Engineer: The target is an anti-sigma factor antagonist from Micromonosporaceae: MSRLVPDQEPLVVEVADSVVTVRGDLDFPCAEALRVALTSALDRDPATLTVDVERLTFIDSTGLAVLVYAWQRGQEAGVPVVLRSVPRFLTSILDITGVGELMARPAGATTAASA

The starting binder is a nanobody: QLQLVESGGGLVQAGGSLRLSCTASGFGHVMGWFRQGPGKEREFVASIDLLGININYADSVKGRFTISRDNAKNTLYLQMNSLKSEDTAVYYCAAVDFGDFGDTSSESAYDYWGKGTRVTVSS

Predicted complex (target, then binder):
């Protein structure tokens, strides 16, 4: 049953150079748009790709998978992918899932093993 | 390309327990276990999403098997308890590529597959 009054905001993704800013709810219906934006930003081969999540209000498993996917693609390309301004609720999710520890690995650790 | 390597298979008596592991070179959105018994088609066993919240089991293993994942170690697990002779199979680790939102109980949704590990349950 659809909600009569949503508690959530639509996802807004803004791209400025090597900074992708995300606001609202990052979930299954919206995750593909973010994936495309992050992939396109990585294809420009930046020194670092920053994902600003200050105004992120919700994330589900699909949304989290997009962030991990972008990080993984960055590792393969030698591009660090970092989260900026992480809100408290997201810090908790990153800790519980182990994704925070994964994404904190030094840039190029997997790439160095491949060389 | 995501690479998956299973381990932990072996011979175990009925009623016993065994834990399978699958080490991955990266992450899939959803990860799962499938199995293929002698003369049978490969069948779904269990799946788990990245958050560990959406977990599904085949009816034949509910209450006996537990799927889990350790994202920091890129490892998927299957704890198998109360094993029966019908659990004898080659067990496959599988992963869904990001962007594939199909039925994760269907093997057609999975893009990456391990070589499998053999489990034999003796009477």
């Amino acid at each position: 049953m659809s909600r009569l009054v949503p508690d959530q905001e639509p996802l807004v993704v803004e791209v400025a150079d090597s900074v992708v800013t995300v606001r609202g709810d990052l979930d299954f219906p919206c995750a593909e748009a973010l994936r495309v934006a992050l992939t396109s930003a990585l294809d420009r081969d930046p020194a670092t790709l920053t994902v600003d999540v200050e105004r992120l209000t919700f994330i589900d498993s699909t949304g989290l998978a997009v962030l991990v996917y972008a990080w993984q693609r960055g590792q393969e390309a030698g591009v660090p992918v970092v989260l900026r301004s992480v809100p408290r609720f997201l810090t908790s999710i990153l800790d519980i899932t182990g994704v925070g520890e994964l994404m904190a690995r030094p840039a190029g650790a997997t790439t160095a093993a491949s060389a | 390309q995501l690479q998956l390597v299973e381990s932990g298979g072996g011979l175990v008596q009925a009623g016993g327990s065994l834990r399978l592991s699958c080490t991955a070179s990266g992450f899939g959105h959803v990860m799962g276990w499938f199995r293929q018994g002698p003369g049978k088609e490969r069948e779904f066993v269990a799946s788990i999403d990245l958050l560990g919240i959406n977990i599904n089991y085949a009816d034949s293993v509910k209450g006996r098997f537990t799927i889990s994942r350790d994202n920091a170690k890129n490892t998927l697990y299957l704890q198998m308890n109360s094993l029966k002779s019908e659990d004898t199979a080659v067990y496959y680790c599988a992963a869904v590529d990001f962007g594939d939102f199909g039925d994760t109980s269907s093997e057609s949704a999975y893009d990456y597959w391990g070589k499998g590990t053999r489990v034999t349950v003796s009477s």

Analyst: Every structure and outcome here is a computational prediction, not a measurement.

Engineer: Binder L51 rests against target D60, S61 and L64, with a backbone hydrogen bond to S61. True or false: with L51V, predicted binding falls below that of the starting design.

Analyst: True, it is predicted to bind less well, so the start remains the incumbent, our best design so far. No reliable pose emerges. Valine is shorter and branches nearer the backbone, so it may miss the surface leucine reaches.

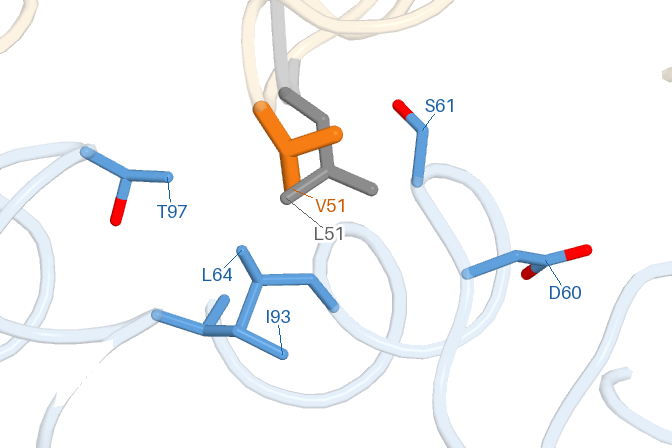
L51V beside target D60, S61 and L64, with the old side chain gray, the new one orange and target residues blue. These views use one predicted model apiece and draw its polar contacts as dashes; the text goes by what most predictions agree on, which may be fewer bonds.

Engineer: Binder H29 lies against target T62 and A65. In the model, does H29E tighten or loosen the complex?

Analyst: Neither; the modelled complex is about as tight, and the incumbent stays. Glutamate keeps both contacts and adds a hydrogen bond to target T62. The cost of taking a charged group out of water may offset that bond.

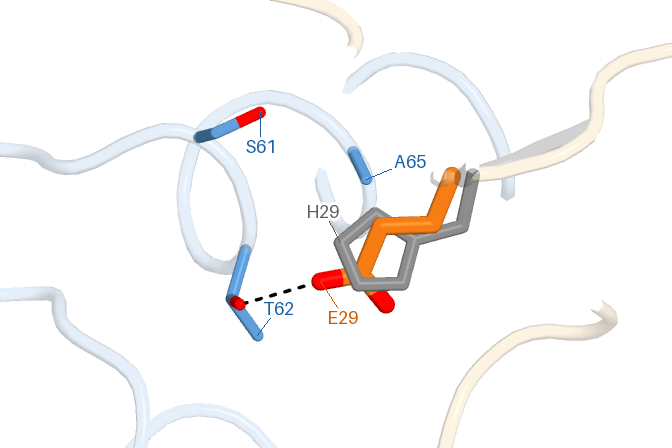
H29E with target S61, T62 and A65.

Engineer: Binder F101 touches target F28 and T62. Would F101W make the binder better?

Analyst: Probably not; it looks essentially unchanged, and the edit is dropped. Tryptophan meets the same residues, so its larger ring system seems to find nothing more to grip.

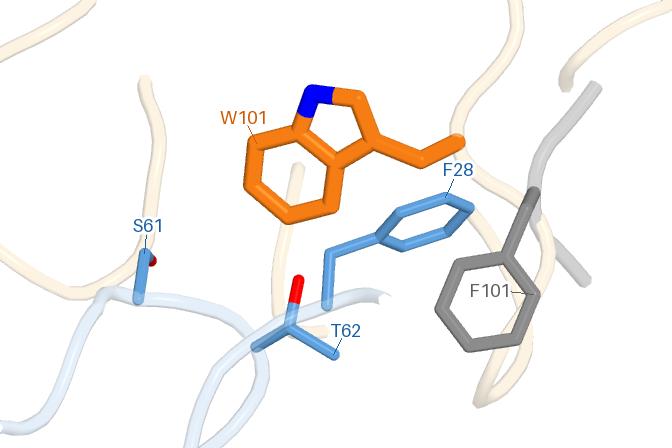
F101W near target F28 and T62.

Engineer: Binder L50 packs against target L64 and A65 and makes a backbone hydrogen bond to S61. True or false: L50Y weakens predicted binding.

Analyst: True, the prediction is weaker, and leucine stays. The binder's placement becomes uncertain. A rigid ring with a polar tip may fit this nonpolar patch of helix less well.

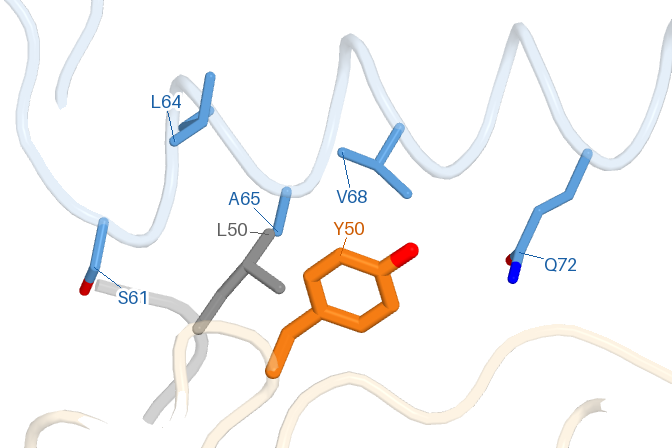
L50Y among target S61, L64 and A65.

Engineer: Back at binder L51, with its backbone bond to target S61, does L51P tighten or loosen the modelled complex?

Analyst: It loosens the modelled complex greatly and is rejected. There is no dependable pose to inspect, but proline restricts the backbone and lacks an amide hydrogen, so it could disrupt both the loop's shape and that bond.

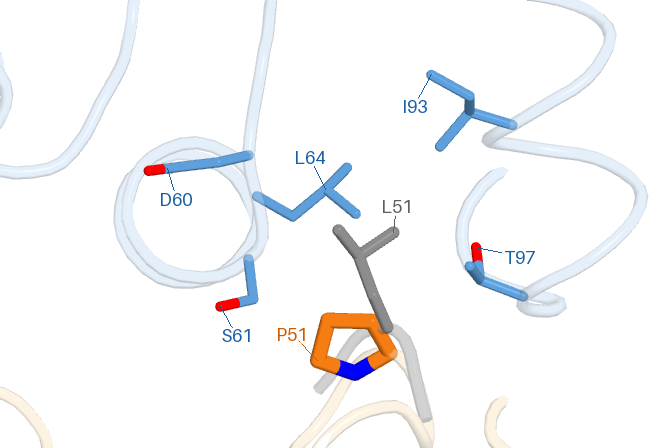
L51P next to target D60, S61 and L64.

Engineer: Binder F98 contacts target R35, A65, V66 and Y69, while binder F101 meets target F28 and T62. Would F98V/F101Y be an improvement?

Analyst: Probably not; it looks worse, and neither edit is kept. The model cannot place this design with confidence. Valine may leave the broad site under the ring underfilled, but tyrosine's added hydroxyl could also be responsible.

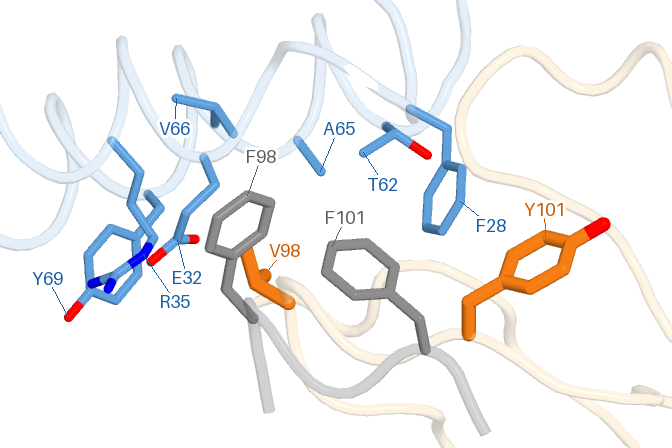
F98V/F101Y with target F28, R35, T62, A65, V66 and Y69.

Engineer: L50W puts a larger aromatic where the binder's leucine meets target L64 and A65. True or false: this is expected to bind less well than the incumbent.

Analyst: True, predicted binding is far weaker, so L50 remains. No trustworthy pose results. Since tyrosine also loses ground, the likely lesson is that this site has little room for bulky rings.

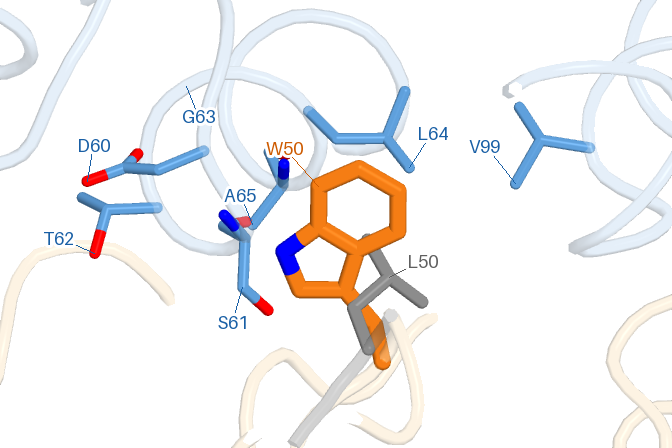
L50W laid onto the incumbent's pose, near target S61, L64 and A65.

Engineer: Does L51S, replacing the binder leucine that covers target D60, S61 and L64, tighten or loosen the computed complex?

Analyst: It loosens it in the model, and the incumbent holds. Serine's contacts are uncertain, but a small polar side chain presumably gives up much of leucine's packing.

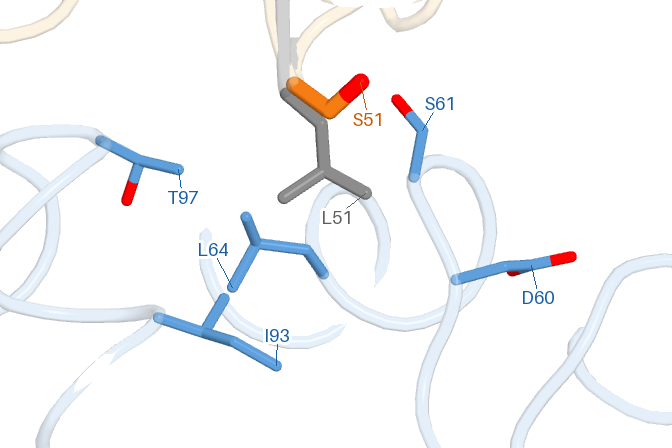
L51S beside target D60, S61 and L64.

Engineer: Binder G99 has no consistent contact with the target. Would G99K help?

Analyst: Probably not; it looks about the same and is not adopted. Lysine finds no lasting partner either, which may explain the lack of effect. Elsewhere, binder L51 loses its contact with target L64.

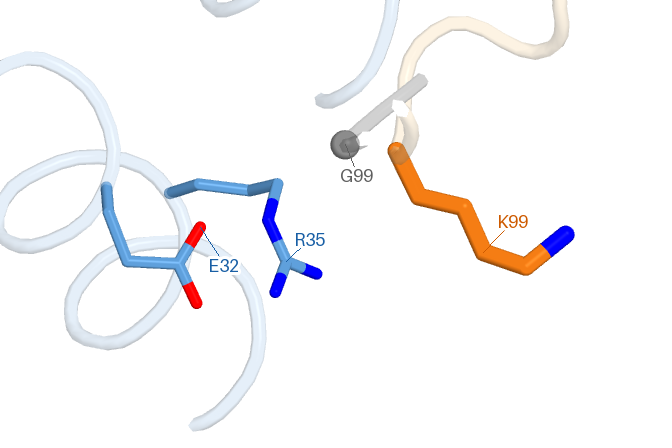
G99K with target E32 and R35.

Engineer: Binder D49 leans on target S61, and binder L51 on target D60, S61 and L64. True or false: D49S/L51I lowers predicted affinity.

Analyst: True, predicted affinity drops sharply, and both edits are discarded. The pose is unresolved. Isoleucine branches near the backbone, as valine does, and may fit poorly, though losing the aspartate could matter as much.

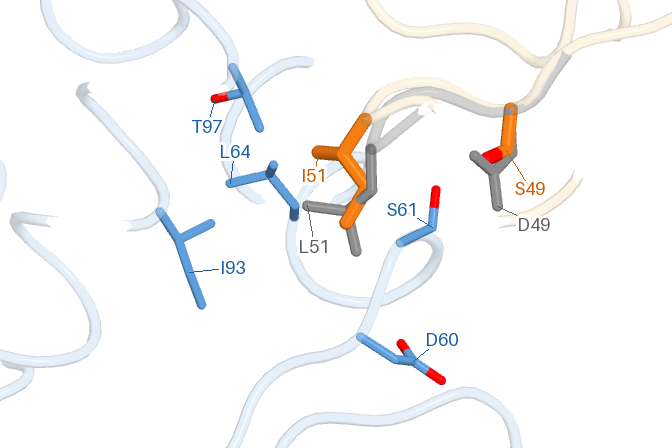
D49S/L51I overlaid on the incumbent's pose, with target D60, S61 and L64.

Engineer: L51H swaps that same binder leucine, against target D60, S61 and L64, for a polar ring. Does the modelled complex tighten or loosen?

Analyst: It is predicted to loosen a great deal, so leucine stays. No convincing pose appears. Taken with valine, proline and serine, this suggests that the site needs both leucine's shape and its nonpolar character.

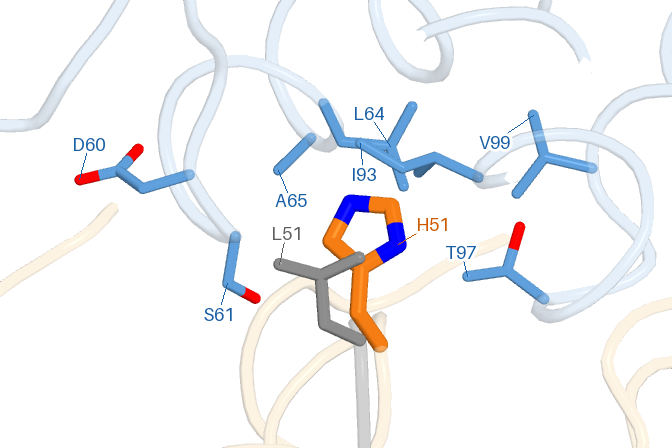
L51H placed on the incumbent's pose, by target D60, S61 and L64.

Engineer: Binder H29 contacts target T62 and A65, whereas binder D97 has no stable partner on the target. Would H29E/D97Q make the binder better?

Analyst: Probably, yes. This design becomes the incumbent. Binder E29 packs against target S61, T62 and A65 and hydrogen-bonds to both the backbone and side chain of T62. Binder Q97 just grazes target A65 and Y69, and binder L51 loses contact with target L64.

Since H29E alone changes little, D97Q appears to matter, by itself or in combination. Removing the negative charge at binder position 97 may make a new one at 29 easier to accommodate.

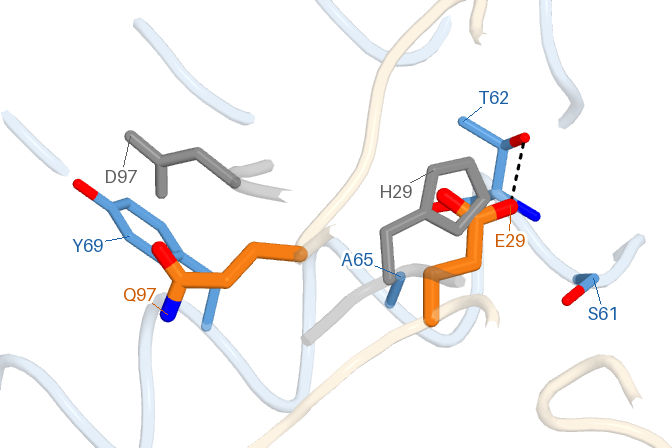
H29E/D97Q with target S61, T62, A65 and Y69.

Engineer: Binder F27 now sits against target A65 and V68, with a backbone hydrogen bond to Q72, and binder L51 touches target D60 and S61. True or false: F27V/L51H is predicted to bind less well than the new incumbent.

Analyst: True, and by a wide margin, so the pair is set aside. The model settles on no clear pose. L51H is the suspect given its earlier result, although this design alone cannot separate the edits.

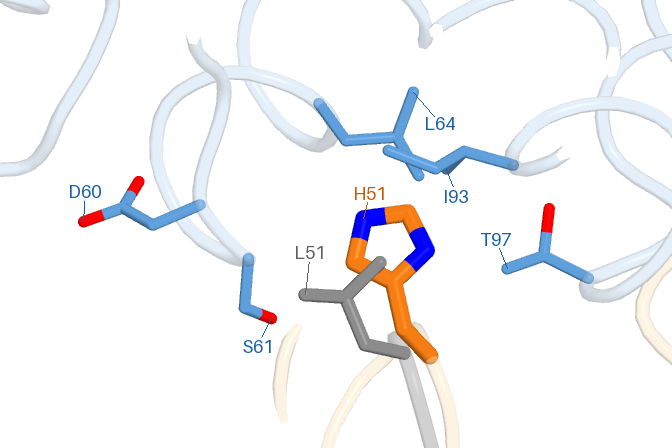
L51H superimposed on the incumbent's pose, near target D60, S61 and L64.

Engineer: Take F27V alone, removing the binder's ring from target A65 and V68. Does that tighten or loosen the complex in the model?

Analyst: It tightens the modelled complex, and F27V joins H29E/D97Q in the incumbent. Valine touches only target V68, without the bond to Q72, while binder Q97 now packs against target Y69. The smaller side chain may let neighboring loops settle better. This also points to L51H as the cause of the previous loss.

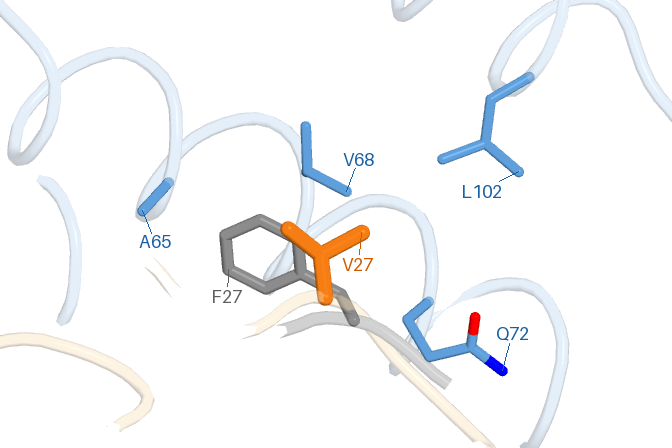
F27V beside target A65, V68 and Q72.

Engineer: Binder V27 touches target V68, and binder E29 hydrogen-bonds to target T62 while contacting S61 and A65. Would V27F/E29D improve on that?

Analyst: Probably not; it looks worse, and the incumbent stands. Phenylalanine again covers target A65 and V68. Aspartate hydrogen-bonds to target S61 and T62 but misses the T62 backbone, perhaps because it is shorter. Undoing the helpful F27V could explain the loss by itself, so aspartate's share is unclear.

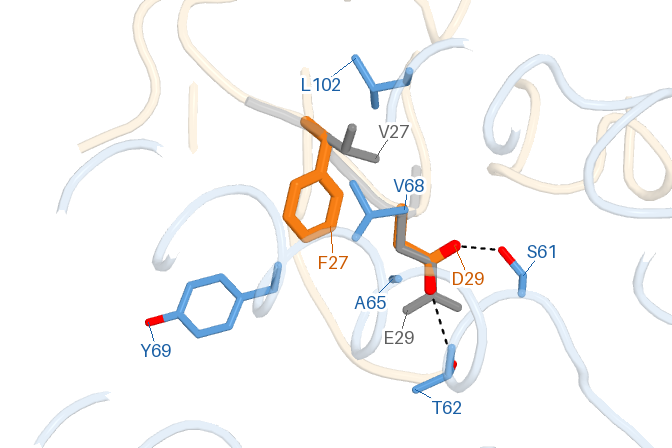
V27F/E29D with target S61, T62, A65 and V68.

Engineer: In the incumbent, binder G99 only brushes target F28. True or false: with G99L, predicted binding weakens.

Analyst: False; it is predicted to bind better, and G99L is carried forward. Leucine itself makes no persistent target contact. Elsewhere, binder D49 and the backbone of binder L51 gain hydrogen bonds to target S61, and binder F101 replaces binder D100 in packing against target F28. The benefit seems indirect, perhaps from restraining a flexible loop. Lysine brings no such gain in the starting design, so simply replacing glycine may not be enough.

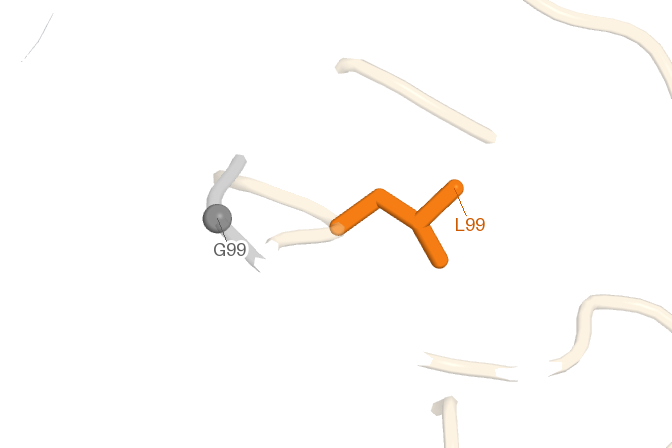
G99L, with no target residue close enough to be drawn.

Engineer: Binder I53 makes no regular target contact, and binder D100 now only skims target F28. Does I53F/D100N tighten or loosen the predicted complex?

Analyst: It loosens the predicted complex, so neither edit is kept. Phenylalanine finds no steady partner, and asparagine still only skims target F28. The contacts do not explain this loss.

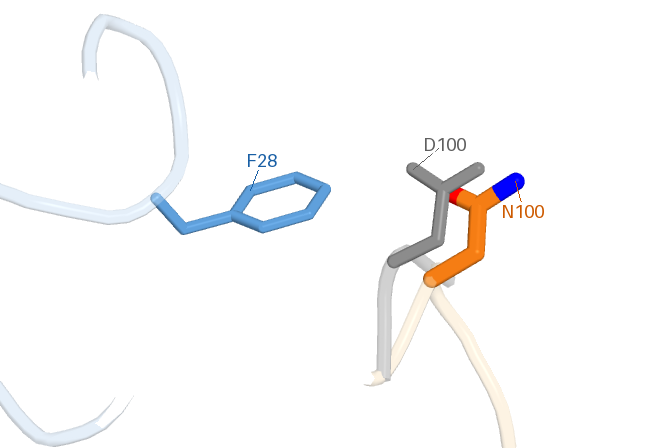
D100N near target F28.

Engineer: Which design is best overall?

Analyst: The one carrying F27V/H29E/D97Q/G99L, which is predicted to be far better than the start and has a confidently modelled interface.

Its sequence is: QLQLVESGGGLVQAGGSLRLSCTASGVGEVMGWFRQGPGKEREFVASIDLLGININYADSVKGRFTISRDNAKNTLYLQMNSLKSEDTAVYYCAAVQFLDFGDTSSESAYDYWGKGTRVTVSS

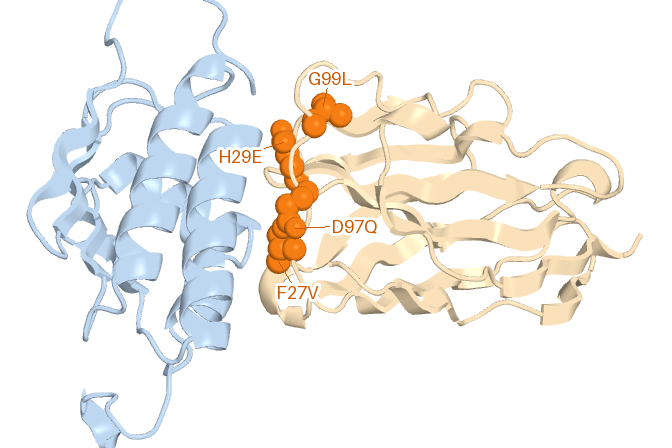
The whole final complex, with the target pale blue, the binder pale orange and the side chains of F27V/H29E/D97Q/G99L as orange spheres.

Engineer: What does this target want from a binder?

Analyst: The predictions favor hydrogen bonds at target S61 and T62, with nonpolar packing along the helical surface that follows. Binder D49 and the backbones of binder L50 and L51 bond to target S61, while the two leucines cover target D60, L64 and A65. Glutamate at binder position 29 bonds to target T62 and is favored together with glutamine at 97, which lies against target Y69.

They also favor a compact valine at binder 27, facing target V68, and leucine at binder 99, apparently as indirect support. The best design keeps aromatic rings at binder 98, across target R35, A65, V66 and Y69, and at binder 101, on target F28. Binder N71 bonds to the backbone of target T97, and binder A72 meets target E101 and R105, though no edit tests either.

The predictions argue against bulky rings at binder 50 and against every replacement tried for binder L51. F98V/F101Y, D49S/L51I, V27F/E29D and I53F/D100N are disfavored as pairs, with the blame within each unresolved.